# Varying a nanobody against a thiol-specific antioxidant protein

How can a binder grip a loop-rich surface where acidic and basic side chains lie close together? A charge that attracts one neighbour may repel another, and polar groups must give up water to make contact. This site on the alkyl hydroperoxide reductase/thiol-specific antioxidant/Mal allergen protein from Methanomicrobiales poses that problem to a nanobody.

Target sequence: MEQQQLIRTGDPARNFELKDQNDSTFDLFEQSGKKVLLSFHPLAWTPYCSAQMKSLEENRDILASLGTMAVGLSVDTVPCKKAWAENLGITHTPLLCDFWPHGHVAMTYGIFRDANGFSERANIIIDENRKVTFVKIYPLHSVPDIQEIITFLQHPTNLRAS

Starting nanobody: EVQLVESGGGVVQPGGSLRLSCAASGFTISDYDSYWYRQAAGIERELIAGIQTTGYKGYVKSVKGRFTISRDNSENTMYLQMNSLRAEDTGLYYCATFRPGYSGEGNEIHWGQGTLVTVSS

This is the structural model for those sequences.
């Protein structure tokens, strides 16, 4: 699959189906009635990615109160993500495995780094009608501040493309 | 001129079936991601199904297992087969096509005018 242009606020989300760390299926379009935070990261088992995923788990109740389900995404396999989730104490947040075709979801969203074989670090919010409302790419050596997402969800600026 | 035209709506009893068509003219439908939306009175338009250029299909939970999206490239037409219809499926059904732009180009979004589906006893 060829890499798409970076998805933009106002675009329809592209559907995907991935397994999480427990081999359970996540299908984006099936998350009816919820906003979905797609929180992409390069790889499992690295400090910045670990901090990013723990921040989702720690804030899951606040996100849920704002109608939002957060999921992590990277190119790692299900067994890798299972061991990682256990190590981090993540019990509620799905960690989605974009392993095969390798990085195909990241490519669909225009954030796959072909030279490195993994995704950008990014947060993308999809609203209840499967429209993209937030897109941000972060430096690889940083941890996104989850308060930025919480603030956006509390006071969204819904600039829809026409 | 680029145009999407929906057809196949009508009145049907609960449990019935309808097949909606979305005919494209002025462009090749298979180059675009294609979607069906519906709008009930007083509610915002909601996405219900999509078919990507690759043929990959997606459905929202409320219609999965009952509705089937498909595309016939030779007819330049997208379809929505709706089975086991319920009263809550009543609404105006729209097709839409979407293709992302490249390198600063704008996205292409096309909308149809809608076809009415009424599910009532």
């Amino acid at each position: 699959m060829e890499q798409q242009q970076l998805i933009r606020t106002g675009d329809p989300a592209r559907n995907f189906e991935l397994k999480d760390q427990n081999d359970s299926t996540f299908d984006l379009f099936e998350q009816s009635g919820k906003k979905v935070l797609l929180s992409f990261h390069p790889l499992a088992w690295t400090p910045y990615c670990s901090a990013q995923m723990k921040s989702l788990e720690e804030n899951r109740d606040i996100l849920a109160s704002l109608g939002t389900m957060a999921v992590g995404l990277s190119v790692d396999t299900v067994p890798c993500k299972k061991a990682w989730a256990e190590n981090l104490g993540i019990t509620h947040t799905p960690l989605l495995c974009d392993f095969w075709p390798h990085g195909h979801v990241a490519m669909t969203y225009g954030i796959f780094r072909d030279a490195n074989g993994f995704s950008e670090r990014a947060n993308i919010i999809i609203d209840e009608n499967r429209k993209v409302t937030f897109v941000k790419i972060y430096p690889l050596h940083s941890v996104p501040d989850i308060q930025e997402i919480i603030t956006f969800l509390q006071h969204p600026t819904n600039l829809r493309a026409s | 001129e680029v145009q999407l035209v929906e057809s196949g709506g009508g009145v049907v009893q609960p449990g019935g079936s309808l097949r909606l068509s979305c005919a494209a003219s002025g462009f090749t439908i298979s180059d675009y991601d294609s979607y069906w939306y519906r709008q009930a009175a007083g509610i915002e338009r909601e996405l219900i199904a999509g078919i990507q250029t690759t043929g990959y299909k997606g459905y929202v939970k409320s219609v999965k297992g009952r509705f089937t999206i498909s595309r016939d490239n030779s007819e330049n037409t997208m379809y929505l087969q709706m089975n086991s219809l319920r009263a809550e499926d009543t609404g105006l059904y729209y097709c839409a096509t979407f293709r992302p732009g490249y390198s600063g180009e704008g996205n292409e979004i096309h909308w149809g005018q809608g076809t009415l589906v009424t599910v009532s006893s």

All structures and binding outcomes here come from computation rather than measurement. Each candidate is made from the template, the best design so far, and compared with it. Numbering runs sequentially along each chain, following no antibody scheme.

## N107D

Problem. Binder Asn107, in CDR3, hydrogen-bonds to target Asp11. Does N107D make a better binder?

Solution. No, a far worse one is predicted, with no reliable pose. In this template, the new carboxylate probably meets Asp11 without enough compensating attraction.

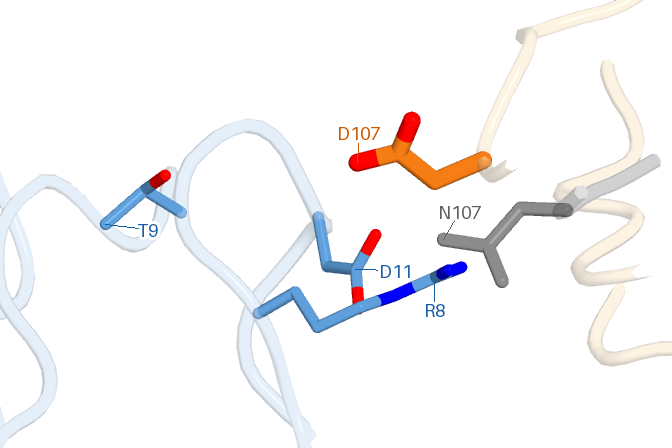
N107D, with the old side chain gray, the new one orange, and target Arg8, Thr9 and Asp11 blue. Only one of the repeated predictions is pictured each time, with dashes for its possible hydrogen bonds; some don't hold up in repeat predictions, and the text doesn't count them.

## Y59I

Problem. Binder Tyr59, in CDR2, grazes target Phe29 and Glu30. Is Y59I harmful or helpful to the complex?

Solution. Harmful, by prediction, and the binder's placement becomes uncertain. Such light contacts do not explain the loss.

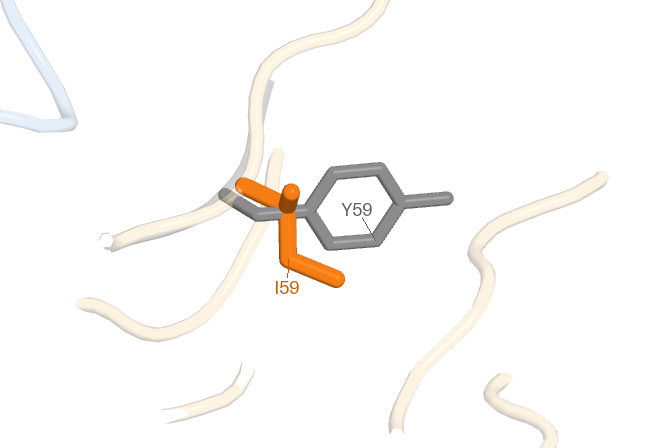
Y59I, with no target residue close enough to draw.

## D33W

Problem. Binder Asp33, in CDR1, forms a salt bridge with target Arg14. Does D33W raise binding?

Solution. It doesn't; it sharply lowers predicted binding, leaving no dependable pose. Tryptophan cannot form the bridge, a likely cause.

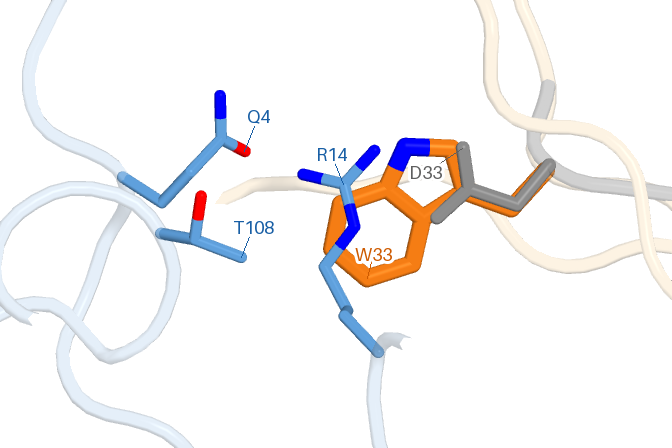
D33W laid onto the template's pose, near target Gln4, Arg14 and Thr108.

## Q52E

Problem. Binder Gln52, in CDR2, hydrogen-bonds to the backbone of target Asn15. Does Q52E compromise binding relative to the template?

Solution. Yes, severely in the model, and no convincing complex emerges. Glutamate has glutamine's shape but lacks its hydrogen-bond donor, which the backbone may need.

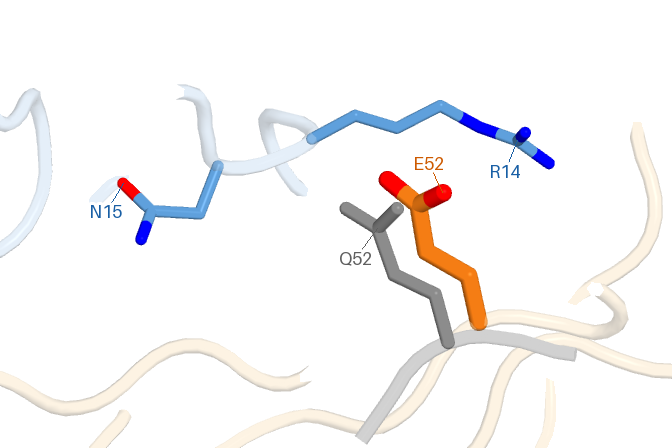
Q52E beside target Arg14 and Asn15.

## D33Y, F98Y and E105T

Problem. Binder Asp33 pairs with target Arg14. In CDR3, Phe98 rests against target Asp11 and Pro12, while Glu105 makes a backbone hydrogen bond to target Arg8. Are D33Y, F98Y and E105T together harmful or helpful?

Solution. Very harmful, the prediction suggests, with no trustworthy pose. Losing the salt bridge may contribute, but this candidate cannot separate the substitutions.

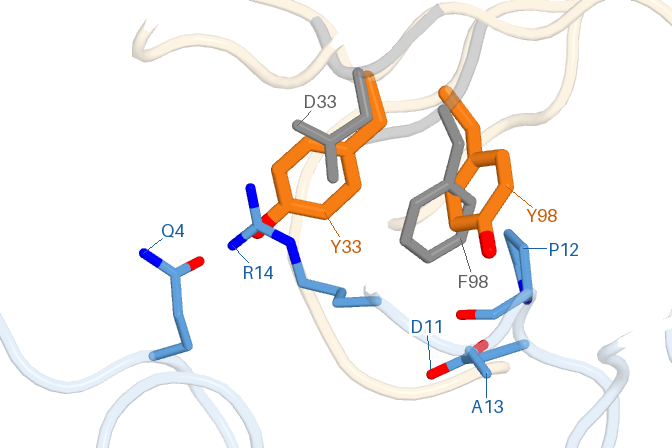
F98Y and D33Y laid onto the template's pose, near target Asp11, Pro12 and Arg14.

## D33Y

Problem. Here only binder Asp33, the partner of target Arg14, changes. Will the target be bound less tightly after D33Y?

Solution. Yes, far less tightly, as modelled, and the pose is unresolved. D33Y alone thus suffices for a large loss, probably by removing the charge.

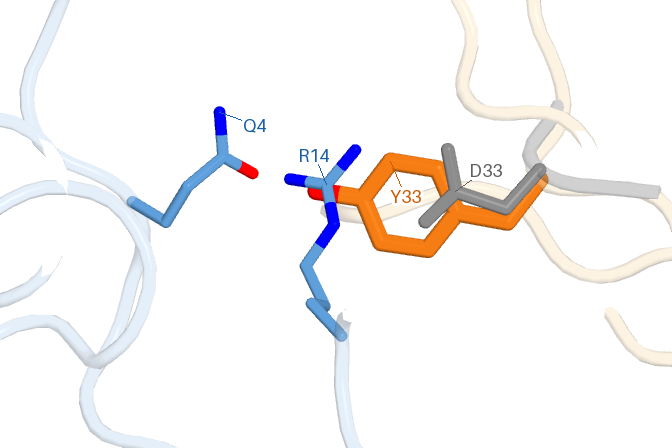
D33Y laid onto the template's pose, near target Gln4 and Arg14.

## D33S

Problem. Small, polar serine replaces binder Asp33 opposite target Arg14. Does D33S make a better binder?

Solution. No, a much worse one is expected, with no settled placement. Since small and large replacements both fare badly, lost charge is a likelier explanation than crowding.

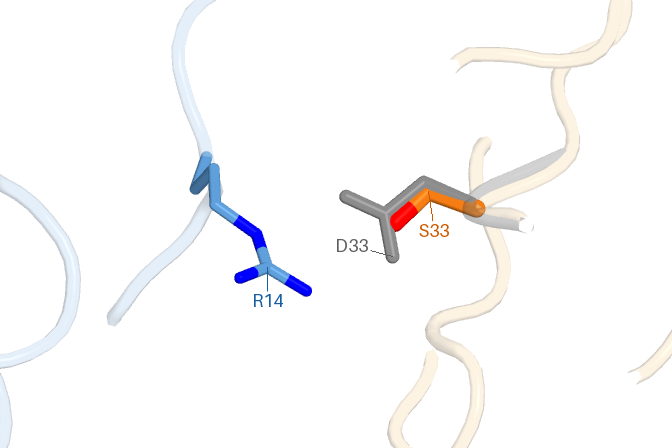
D33S laid onto the template's pose, facing target Arg14.

## P100K

Problem. Binder Pro100, in CDR3, brushes target Gln4 and Gln5. Is P100K harmful or helpful to the complex?

Solution. Very helpful, by prediction, and this candidate becomes the template. Lys100 lies against target Gln5 and Arg14, and binder Gly101 gains a backbone hydrogen bond to Gln5. Longer reach and a freer backbone plausibly outweigh the like charge of nearby Arg14.

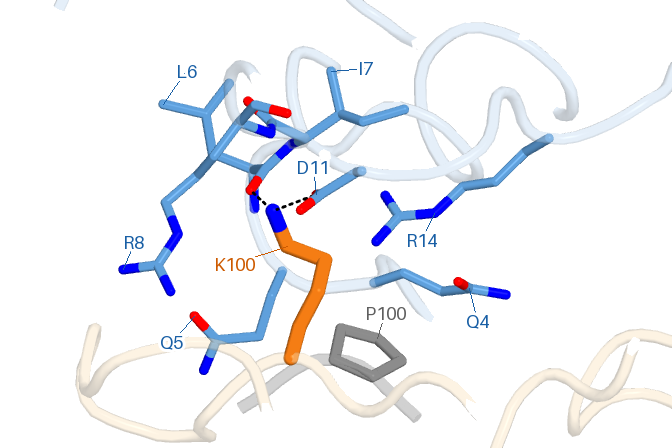
P100K among target residues including Gln5, Arg8, Asp11 and Arg14.

## S103A

Problem. Binder Ser103, in CDR3, lightly contacts target Gln5. Does S103A raise binding?

Solution. It doesn't; computed binding falls. Ala103 just reaches target Arg8, and binder Lys100 gains a hydrogen bond to the Gln5 backbone. These contacts leave the decline unexplained.

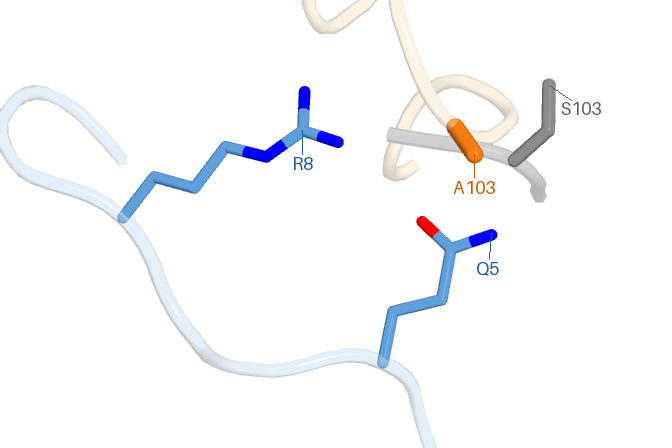
S103A near target Gln5 and Arg8.

## Q52E with Lys100 in place

Problem. Binder Gln52 now leans on target Arg14 while hydrogen-bonding to the Asn15 backbone. Does Q52E compromise binding relative to this template?

Solution. Yes, the predicted loss is again large, with no reliable pose. The neighbouring arginine apparently cannot compensate for losing the amide.

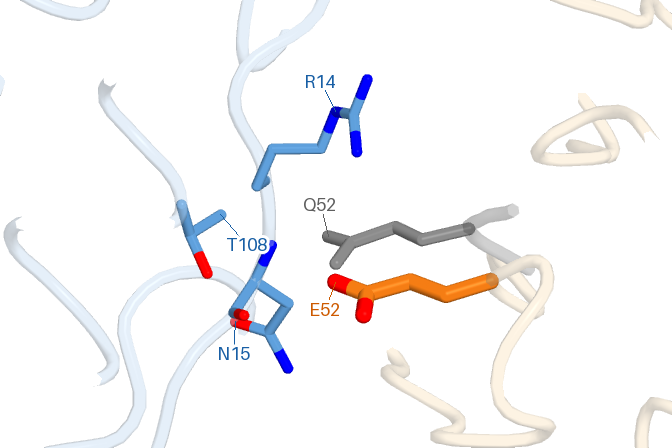
Q52E near target Arg14, Asn15 and Thr108.

## G50I, F98Y and G101A

Problem. Binder Gly50, in CDR2, skims target Phe29. Binder Phe98 sits against target Asp11 and Pro12, and binder Gly101 makes a backbone hydrogen bond to target Gln5. Are G50I, F98Y and G101A together harmful or helpful?

Solution. Very harmful, it appears from the model, which cannot place the binder confidently. Replacing either glycine could strain the backbone, or the added hydroxyl could fit poorly; no single cause is isolated.

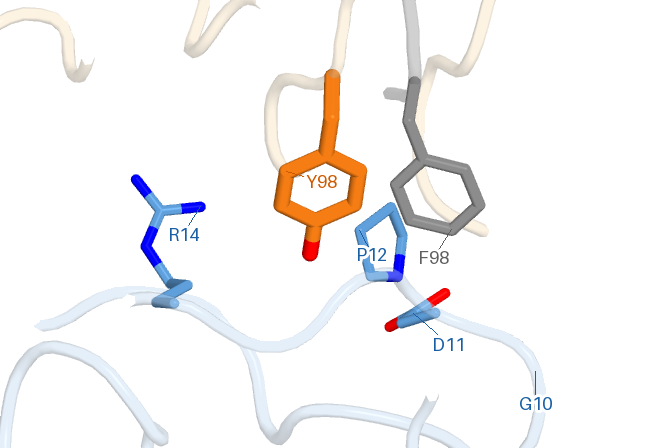
F98Y near target Gly10, Asp11, Pro12 and Arg14.

## Y56I, N107D and I109F

Problem. Binder Tyr56, in CDR2, lies against target Asn15 and Phe16 and hydrogen-bonds to the Glu17 backbone. In CDR3, Asn107 hydrogen-bonds to target Asp11, while Ile109 has no consistent partner. Will the target be bound less tightly after Y56I, N107D and I109F?

Solution. No, more tightly, by prediction, so all three enter the template. Phe109 meets target Pro12, and Asp107 forms a salt bridge with target Arg8, though still near Asp11. Ile56 only grazes Asn15, but binder Lys57 gains a backbone hydrogen bond there. Binder Gly101 loses its bond to target Gln5.

The new packing and bridge may outweigh the losses, although no substitution earns separate credit. N107D alone harms the starting design, so its effect seems to depend on context, perhaps including the positive charge of binder Lys100.

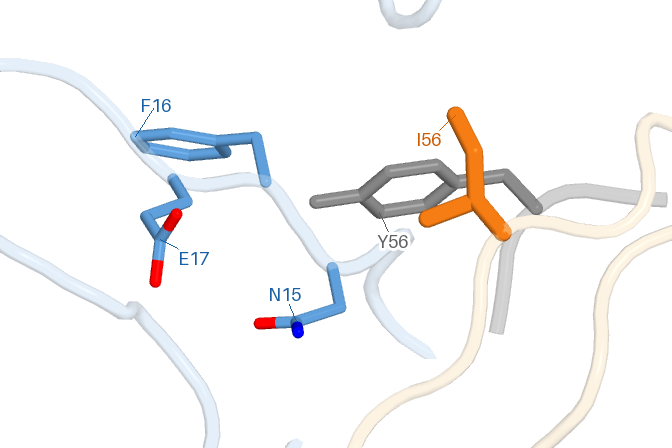
Y56I beside target Asn15, Phe16 and Glu17.

## D33F

Problem. In this template, binder Asp33 makes only marginal contact with target Arg14. Does D33F make a better binder?

Solution. No, a far worse one is predicted, without a dependable pose. Aspartate's attraction to Arg14 probably matters even when the contact looks loose.

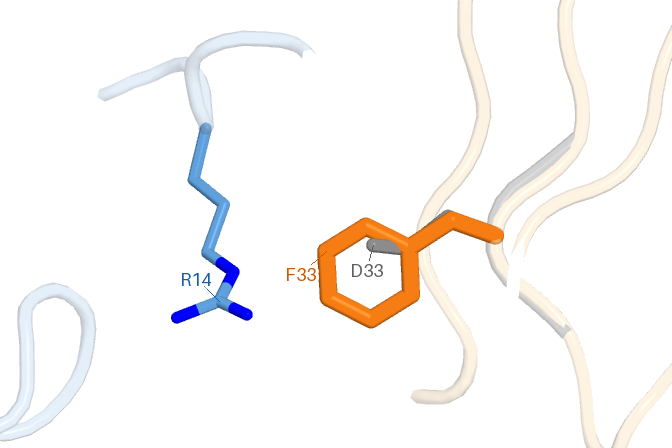
D33F laid onto the template's pose, facing target Arg14.

## G50P

Problem. Binder Gly50 just reaches target Phe29. Is G50P harmful or helpful to the complex?

Solution. Very harmful, as computed, even though Pro50 sits more fully against Phe29. The contact does not explain this; proline may distort the backbone or crowd a spot suited to glycine.

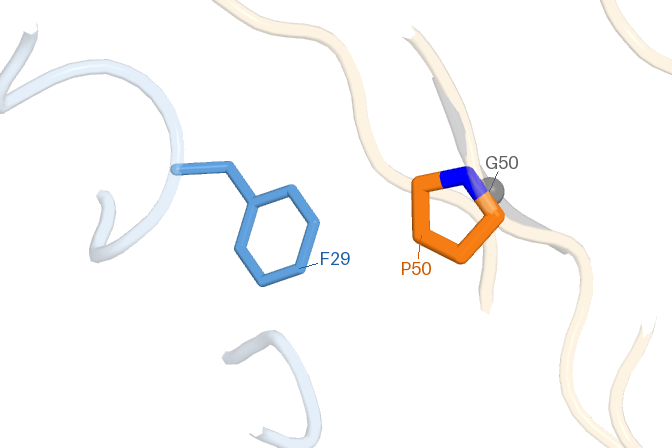
G50P beside target Phe29.

## G58V

Problem. Binder Gly58, in CDR2, brushes target Asn15 and Phe29. Does G58V raise binding?

Solution. It doesn't; it lowers predicted binding. The nanobody adopts a different pose, with Val58 grazing target Ile137. The original arrangement may lack room for a branched side chain.

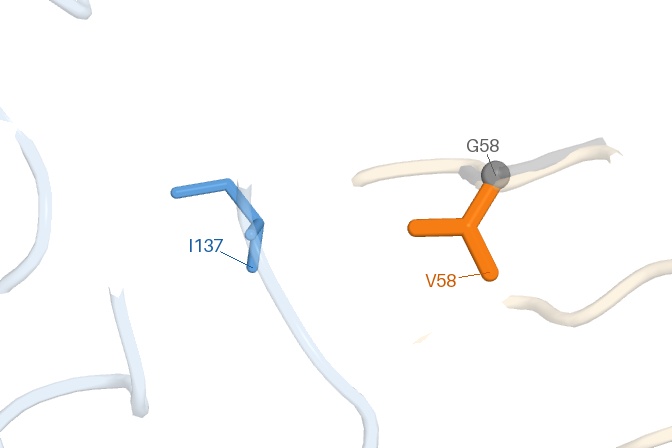
G58V near target Ile137, with the template laid onto the new pose.

## Y102P

Problem. Binder Tyr102, in CDR3, has no lasting target contact. Does Y102P compromise binding relative to the template?

Solution. No, it is a predicted improvement and is kept. Pro102 touches target Gln5 only lightly, which explains little; proline may instead hold the loop in a suitable shape.

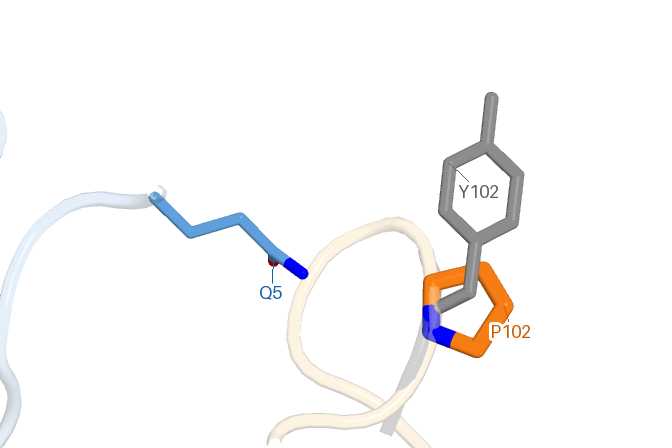
Y102P near target Gln5.

## What this target wants

The best design carries Y56I, P100K, Y102P, N107D and I109F. It ranks far above the start, with a confidently predicted interface.

Final sequence: EVQLVESGGGVVQPGGSLRLSCAASGFTISDYDSYWYRQAAGIERELIAGIQTTGIKGYVKSVKGRFTISRDNSENTMYLQMNSLRAEDTGLYYCATFRKGPSGEGDEFHWGQGTLVTVSS

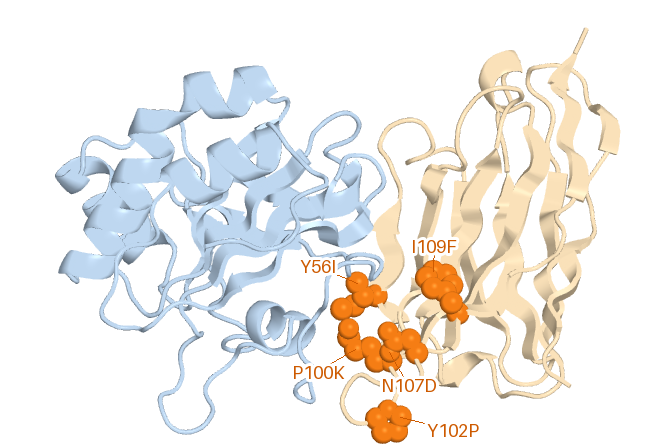
The final complex, with the target pale blue, the binder pale orange and side chains that differ from the start as orange spheres.

The predictions favor an acidic binder Asp33 opposite target Arg14, and the neutral amide of binder Gln52 at the target's Asn15 backbone. In CDR3, they favor complementary charges: Lys100 finally bridges to target Asp11, and Asp107 to target Arg8. Proline suits binder position 102, with nearby Gly101 and Gly104 making backbone hydrogen bonds to target Gln5.

The favored model also sets the binder's aromatic Tyr35, Phe98 and Phe109 against target Pro12. In the framework, which is not varied, Leu47 rests on target Phe29 and Arg130, Lys61 meets target Glu30, and Lys64 bridges to target Asp27 and Glu30.

On the binder, the predictions argue against neutral replacements for Asp33, glutamate at 52, proline at 50, valine at 58, isoleucine at 59 and alanine at 103. They support Asp107 only alongside the accompanying substitutions, so a charge at this site is best judged together with its neighbours.